Researcher: A tryptophan on a helix, with leucines and basic residues nearby, marks this site on a DUF4166 domain-containing protein.

The target sequence is: MGSDWYRLHPAVQARFLHEPKVSEPILYEGVMEKVHCSKAGWLFAQATRLIGNPLAPHRGRNVPMQVHLIKRPGQSGVYWQRSYFFDKTPFVVTSAKRENARHQLCEYVGFGFGMRLRTYARNGALHFVSERFFWEIAGVQIPLPHWLSPGRTHVSHTDLGHGTFRFTIAMDHALLGRTFYQTGVFHKAS

The starting 65-residue minibinder is: GKHWAEMTPDEFARALLSDDSSEMYDEMYREVIALDDDDSPASAGMTRAEFVAFLRAPARAYMAR

The two are predicted to dock like this:
Amino acid sequence: MGSDWYRLHPAVQARFLHEPKVSEPILYEGVMEKVHCSKAGWLFAQATRLIGNPLAPHRGRNVPMQVHLIKRPGQSGVYWQRSYFFDKTPFVVTSAKRENARHQLCEYVGFGFGMRLRTYARNGALHFVSERFFWEIAGVQIPLPHWLSPGRTHVSHTDLGHGTFRFTIAMDHALLGRTFYQTGVFHKAS
Amino acid sequence: GKHWAEMTPDEFARALLSDDSSEMYDEMYREVIALDDDDSPASAGMTRAEFVAFLRAPARAYMAR
Repeated sequence: MGSDWYRLHPAVQARFLHEPKVSEPILYEGVMEKVHCSKAGWLFAQATRLIGNPLAPHRGRNVPMQVHLIKRPGQSGVYWQRSYFFDKTPFVVTSAKRENARHQLCEYVGFGFGMRLRTYARNGALHFVSERFFWEIAGVQIPLPHWLSPGRTHVSHTDLGHGTFRFTIAMDHALLGRTFYQTGVFHKAS
Repeated sequence: GKHWAEMTPDEFARALLSDDSSEMYDEMYREVIALDDDDSPASAGMTRAEFVAFLRAPARAYMAR
């Protein structure tokens, strides 16, 4: 992030400076206005069930959402638990954002699979982009080619004012195209 | 029995690797190709054999851990 930090909208800075405490998870609530996956995305979602934190193999509009930011004892980083209320029982996706042994920001999606993230600011918004997909075994990150993943992941967080923000996630595969796209509006509930 | 979409990871991995999984793969393959409104041009052309191979690989990795 570095010098890009001061280019973020102040509300975005405030939200990302406030980390959850072990006894005090942060809850965001909102609506995912669009949830989409392609045929290829559907296939990757089924495959990710085997790494413990499946991607959503669903399409929907105006899906109610909860996002918990959780700090677990004895673990670095922050867990992001996204709950999609397609029906009464939520579909839950969990990942962790933390630094690896080389102090690089990573997102872990289960069973040691993850991606190294680059962060930057643009027009006040915070962006995360995947650079390297990997499988981590015994603290060693084994690089994996991007074509084994649903594609380059791009997440953005844009302040909308009045305590609200937009979350957008897109995954774009070099050969298969856009595999996932989701965008929604959220606010801090606790 | 249990529909494949409702299986736990353990059940799903075992089913994906089972010798008698052909009917499950047929059903799953029919479901994915039925997504006719897919805007992605690159998802075209995946054969059933490629679909099966794609799912069996992570199932093997799961069972080996």

Modeller: Every structure and binding outcome here is computed from models of the complex, not measured.

Researcher: The binder's loop residue Ala5 only grazes target Arg49. Does Ala5Leu make the binder less effective?

Modeller: Yes, it is predicted to be less effective. The mutant has no reliable placement on the target, so contacts cannot explain why. The starting design remains the current lead.

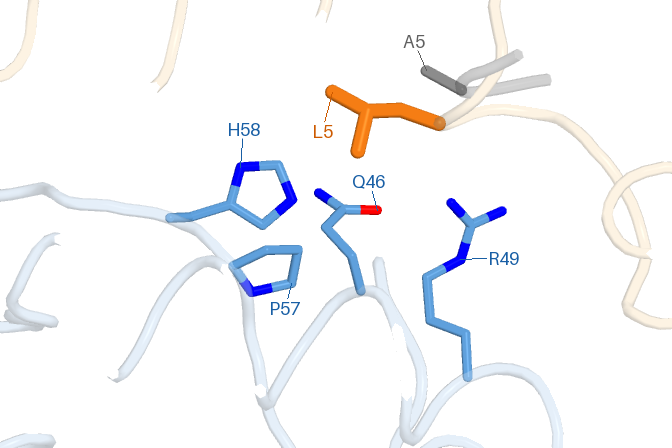
Ala5Leu near target Gln46 and Arg49, with the old side chain gray, the new one orange and target residues blue. Here and below, any dashes link polar atoms that lie close in one sampled model; the text goes by what most predictions agree on, which may be fewer bonds.

Researcher: Arg65, at the binder's tail, rests against target Phe111. Does Arg65Ile reduce affinity?

Modeller: No, predicted affinity seems steady. Isoleucine makes no consistent contact with the target, which suggests this terminal contact contributes little. The mutation is not kept.

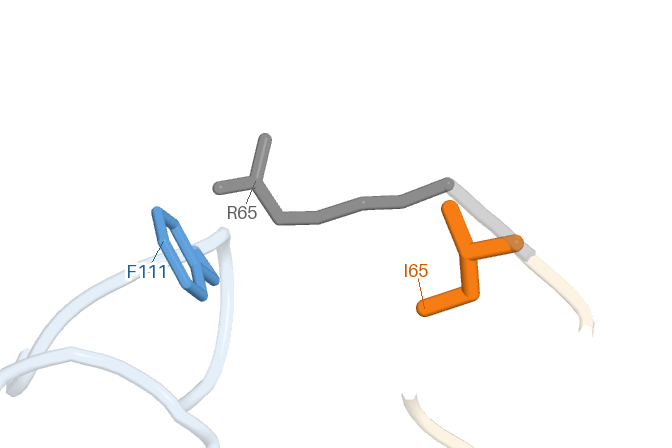
Arg65Ile beside target Phe111.

Researcher: Tyr62, in the binder's third helix, lies against target Leu50 and Phe111. Does Tyr62Lys gain or lose affinity?

Modeller: Neither; modelled affinity is about the same, and tyrosine stays. Lysine leaves Phe111 but still packs against Leu50 and hydrogen-bonds to its backbone. Binder Pro9 and Asp37 gain contacts, while Trp4 and Met7 lose backbone hydrogen bonds to target Arg49. These changes may cancel out.

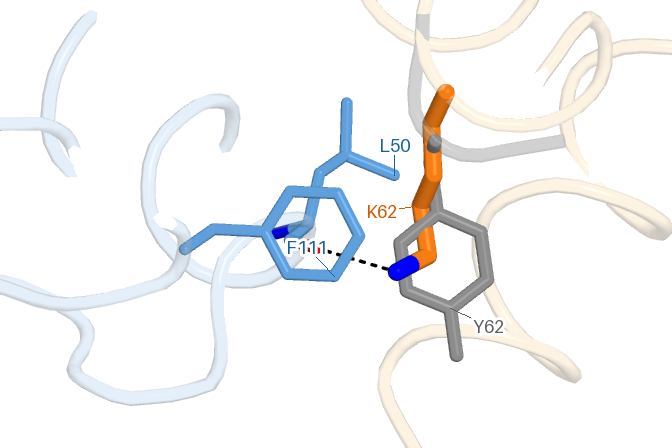
Tyr62Lys with target Leu50 and Phe111.

Researcher: Leu35, in a binder loop, nestles against target Lys39, Trp42 and Arg59. Should I expect Leu35Val to boost binding?

Modeller: No, expect a steep decline, with no dependable bound arrangement. Valine is shorter and branches next to the backbone, so it probably cannot span the tryptophan ring and the hydrocarbon stems of the basic residues. Leucine stays.

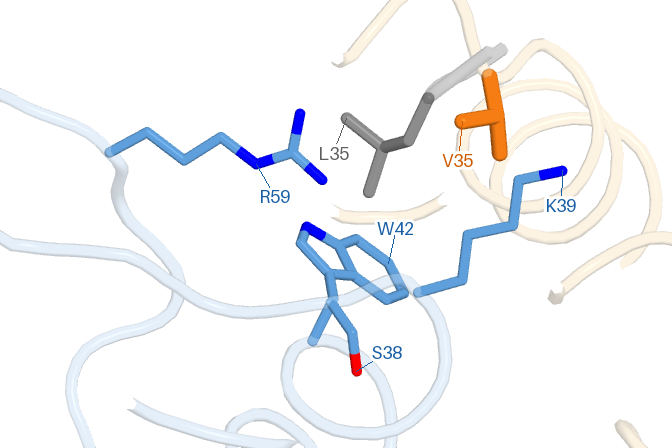
Leu35Val laid onto the earlier pose, with target Lys39, Trp42 and Arg59.

Researcher: Phe12, in the binder's first helix, sits against target Arg49 and Leu50. Can you help me understand how Phe12Trp affects recognition?

Modeller: Predicted recognition suffers, and the mutation is dropped. The mutant's placement is uncertain, but the larger ring may not fit the space that phenylalanine occupies.

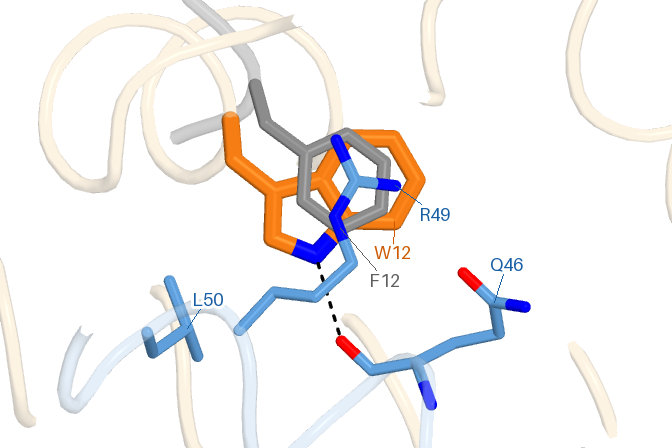
Phe12Trp with target Gln46, Arg49 and Leu50.

Researcher: The binder's loop residue Ser43 touches target Lys39. Any binding penalty from Ser43Gln?

Modeller: None is predicted, and no bonus either, so it is not adopted. Glutamine packs against target Ala40 and hydrogen-bonds to Ser38 and the backbones of Ala40 and Leu176. Those bonds may only repay the cost of taking polar groups out of water.

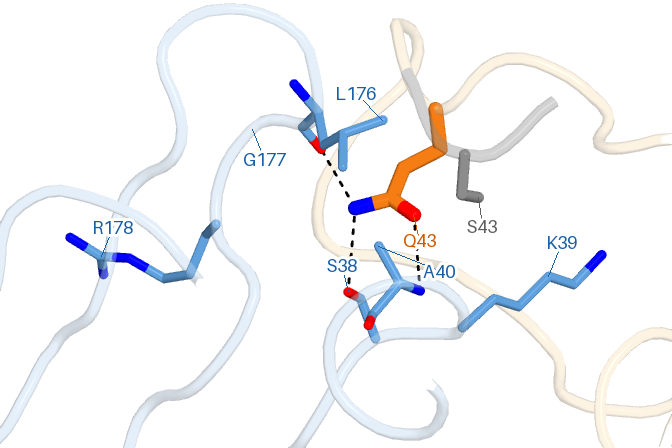
Ser43Gln with target Ser38, Lys39, Ala40 and Leu176.

Researcher: Binder Leu16, in the first helix, brushes target Leu50, while Phe54, in the third, meets target Leu43 and Phe44. Do Leu16Ile and Phe54Ile together make binding less effective?

Modeller: Yes, less effective in the prediction, with no trustworthy pose, and neither is kept. Losing the ring could thin the hydrophobic contact, and isoleucine suits helices less well than leucine, but the two effects cannot be separated.

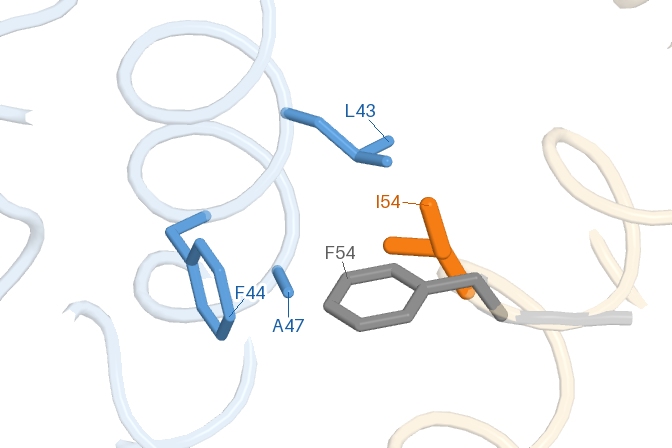
Phe54Ile laid onto the earlier pose, with target Leu43, Phe44 and Ala47.

Researcher: Binder Trp4, in a loop, and Met28, in the second helix, both contact target Trp42. The Trp4 backbone also hydrogen-bonds to target Arg49. Does Trp4Asp with Met28Val reduce affinity?

Modeller: Yes, predicted affinity falls sharply, and the pair is discarded. No clear binding mode emerges. Shrinking both side chains and charging one probably strips nonpolar cover from Trp42, though either mutation could dominate.

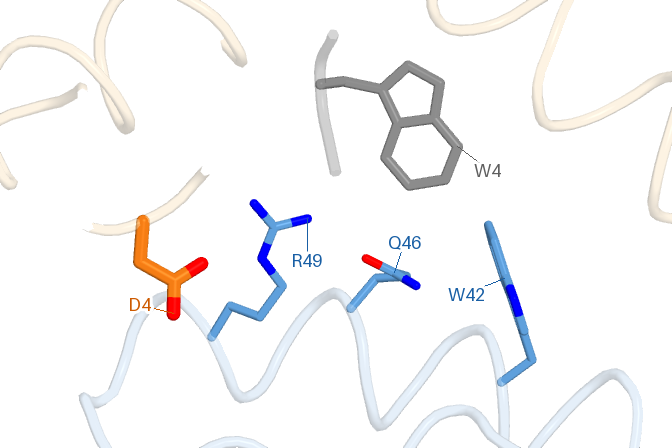
Trp4Asp laid onto the earlier pose, with target Trp42, Gln46 and Arg49.

Researcher: Back in the binder's loops, Ala5 skims target Arg49 and Ser43 touches Lys39. Does a mutant with Ala5Lys and Ser43Val gain or lose affinity?

Modeller: It gains predicted affinity and becomes the current lead. Lys5 still only skims Arg49, while Val43 lies against both Lys39 and Ala40. A compact nonpolar side chain may suit that spot better than serine or glutamine, but neither mutation can be credited alone.

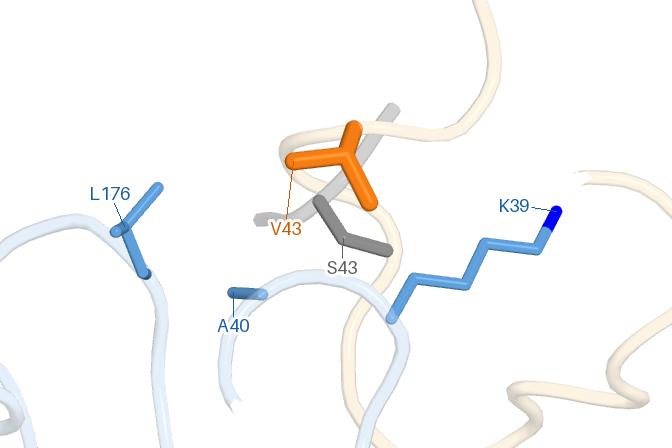
Ser43Val with target Lys39, Ala40 and Leu176.

Researcher: Ile33, in the binder's second helix, hardly reaches target Lys39. Should I expect Ile33Phe to boost binding?

Modeller: No, expect a decline, so isoleucine stays. The ring does settle against Lys39, and the contacts leave the loss unexplained.

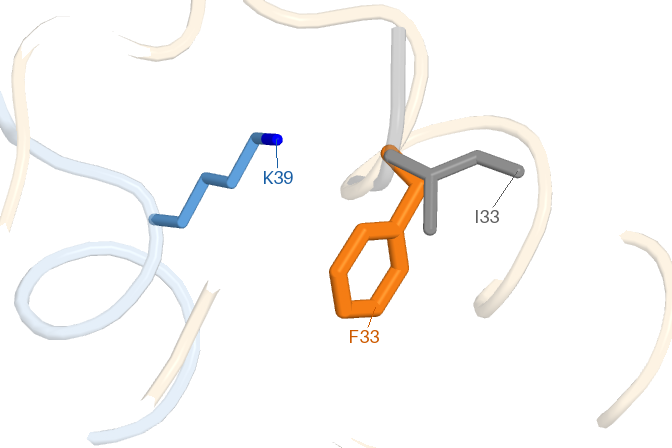
Ile33Phe beside target Lys39.

Researcher: Glu31, on the same binder helix, lies along target Trp42. What does Glu31Arg do to recognition?

Modeller: Recognition suffers in the model, and glutamate stays. Arginine makes only glancing contact with Trp42, although binder Met28 now reaches target Gln46. Looser packing may be responsible, or added positive charge near an already basic site.

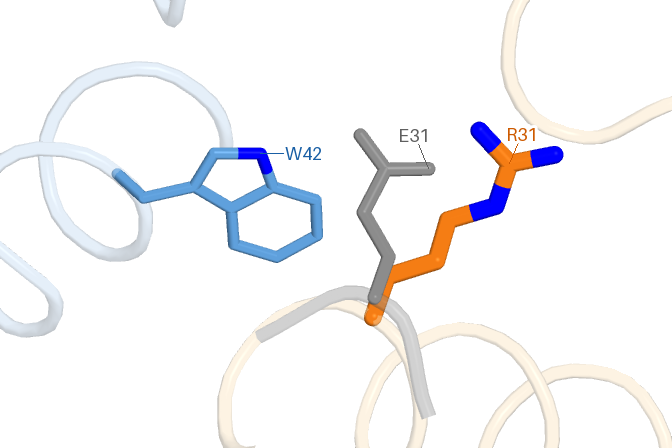
Glu31Arg beside target Trp42.

Researcher: In the current lead, Glu31 meets target Trp42, and loop residue Asp37 meets target Lys39. Any penalty from Glu31Phe with Asp37Trp?

Modeller: No predicted penalty, and no bonus, so the lead is unchanged. Phe31 keeps the Trp42 contact, and Trp37 spreads across target Cys37, Ser38, Lys39, Trp42 and Arg59. The binder's backbone gains hydrogen bonds to Lys39, but Leu35 loses its packing. Trp37 seems to take over the surface that leucine covered.

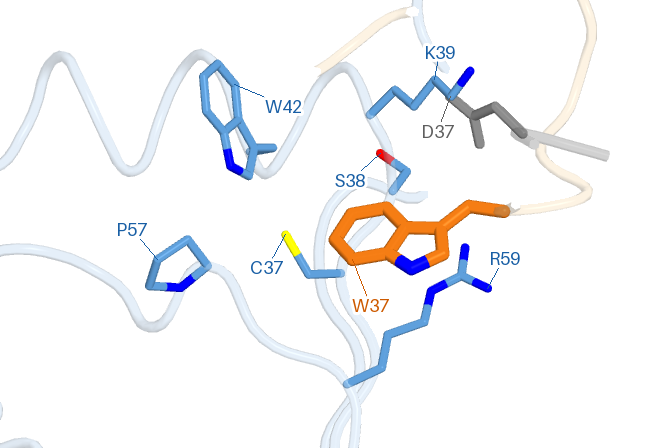
Asp37Trp with the old binder laid onto the new pose, near target Cys37, Lys39, Trp42 and Arg59.

Researcher: Val32, in the binder's second helix, contacts target Lys39 and Trp42. Does Val32Phe render the binder less effective?

Modeller: No, it is predicted to be more effective, and this mutant becomes the current lead. Phenylalanine keeps those partners and extends to target Leu43, probably filling space that valine leaves open. Elsewhere, binder Pro9 gains contact with target Leu50, and Met28 comes away from Trp42.

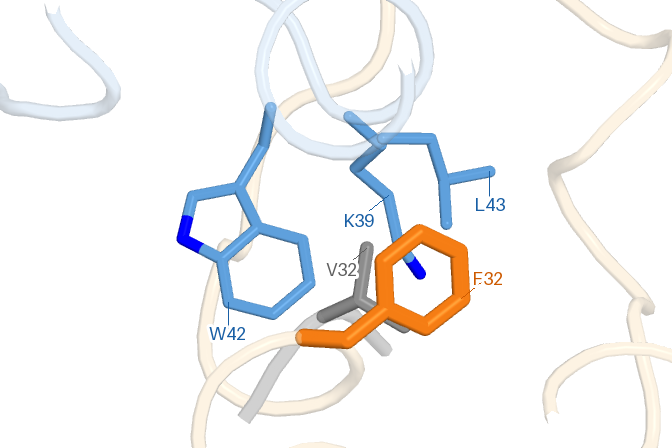
Val32Phe with target Lys39, Trp42 and Leu43.

Researcher: Leu55, in the binder's third helix, only brushes target Leu43, Gln46 and Ala47. Does Leu55Phe gain or lose affinity against the current lead?

Modeller: It gains modelled affinity and is carried forward. The ring packs against all those residues, apparently closing a gap. Binder Trp4 and Lys5 also settle onto target Arg49, though Trp4 loses its backbone hydrogen bond there.

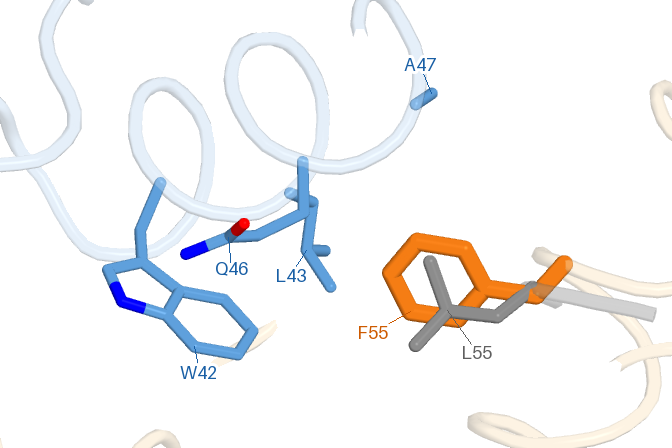
Leu55Phe with target Leu43, Gln46 and Ala47.

Researcher: Binder Leu35 rests on target Lys39, Trp42 and Arg59. Ser40, in the same loop, touches Lys39 and hydrogen-bonds to target Ser38 and the backbones of Lys39 and Ala40. Should I expect a boost from Leu35Gly with Ser40Asp?

Modeller: No, expect a large decline; neither is kept. Asp40 preserves those hydrogen bonds, but Gly35 loses Trp42 and scarcely reaches Lys39 or Arg59. Some packing on target Arg49 and Leu43 also goes. Removing leucine is the likelier cause, given Leu35Val, although aspartate may contribute.

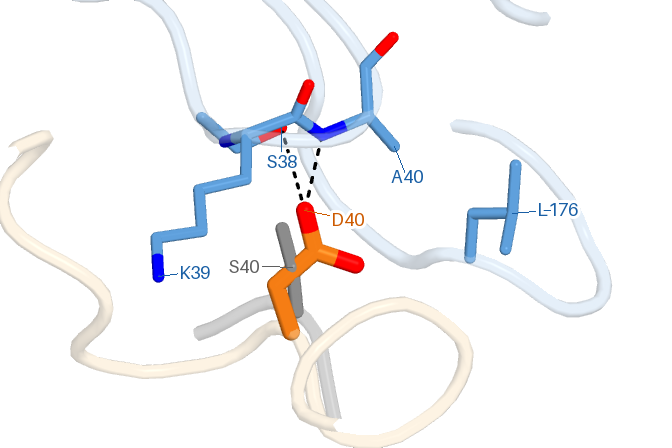
Ser40Asp with target Ser38, Lys39 and Ala40.

Researcher: Which design is best overall?

Modeller: The one carrying Ala5Lys, Val32Phe, Ser43Val and Leu55Phe. It is predicted to bind far better than the start, with a confidently modelled interface.

Its sequence is: GKHWKEMTPDEFARALLSDDSSEMYDEMYREFIALDDDDSPAVAGMTRAEFVAFFRAPARAYMAR

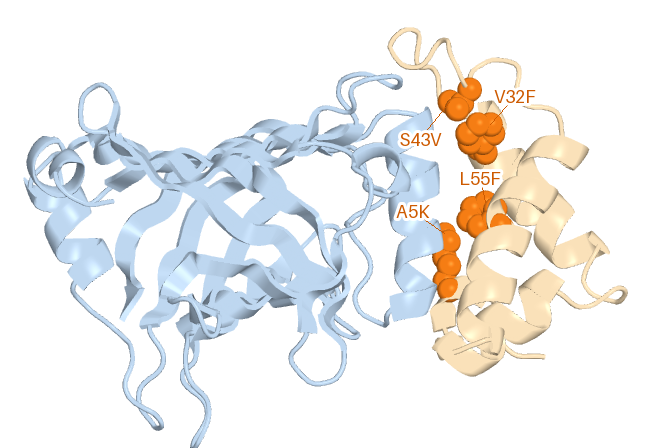
The final complex, with the target pale blue, the binder pale orange and side chains that differ from the start as orange spheres.

Researcher: What does this target want from a binder?

Modeller: The predictions favor close nonpolar packing along the target's helical surface from Lys39 to Leu50. On the binder, that means leucine at 35 against Lys39, Trp42 and Arg59, and phenylalanines at 32 and 55 around Leu43, alongside Phe51 and Phe54. Phe12 covers target Arg49 and Leu50. Trp4 and a compact valine at 43 also look favorable, though their evidence, like that for Phe54, comes from paired mutations.

The predictions disfavor shortening binder Leu35, or placing arginine at 31, leucine at 5, tryptophan at 12 or phenylalanine at 33. Positions 62 and 65 appear more forgiving. Mutants with new hydrogen bonds often show no predicted gain, and extra bulk seems most useful where it tightens the fit around target Leu43.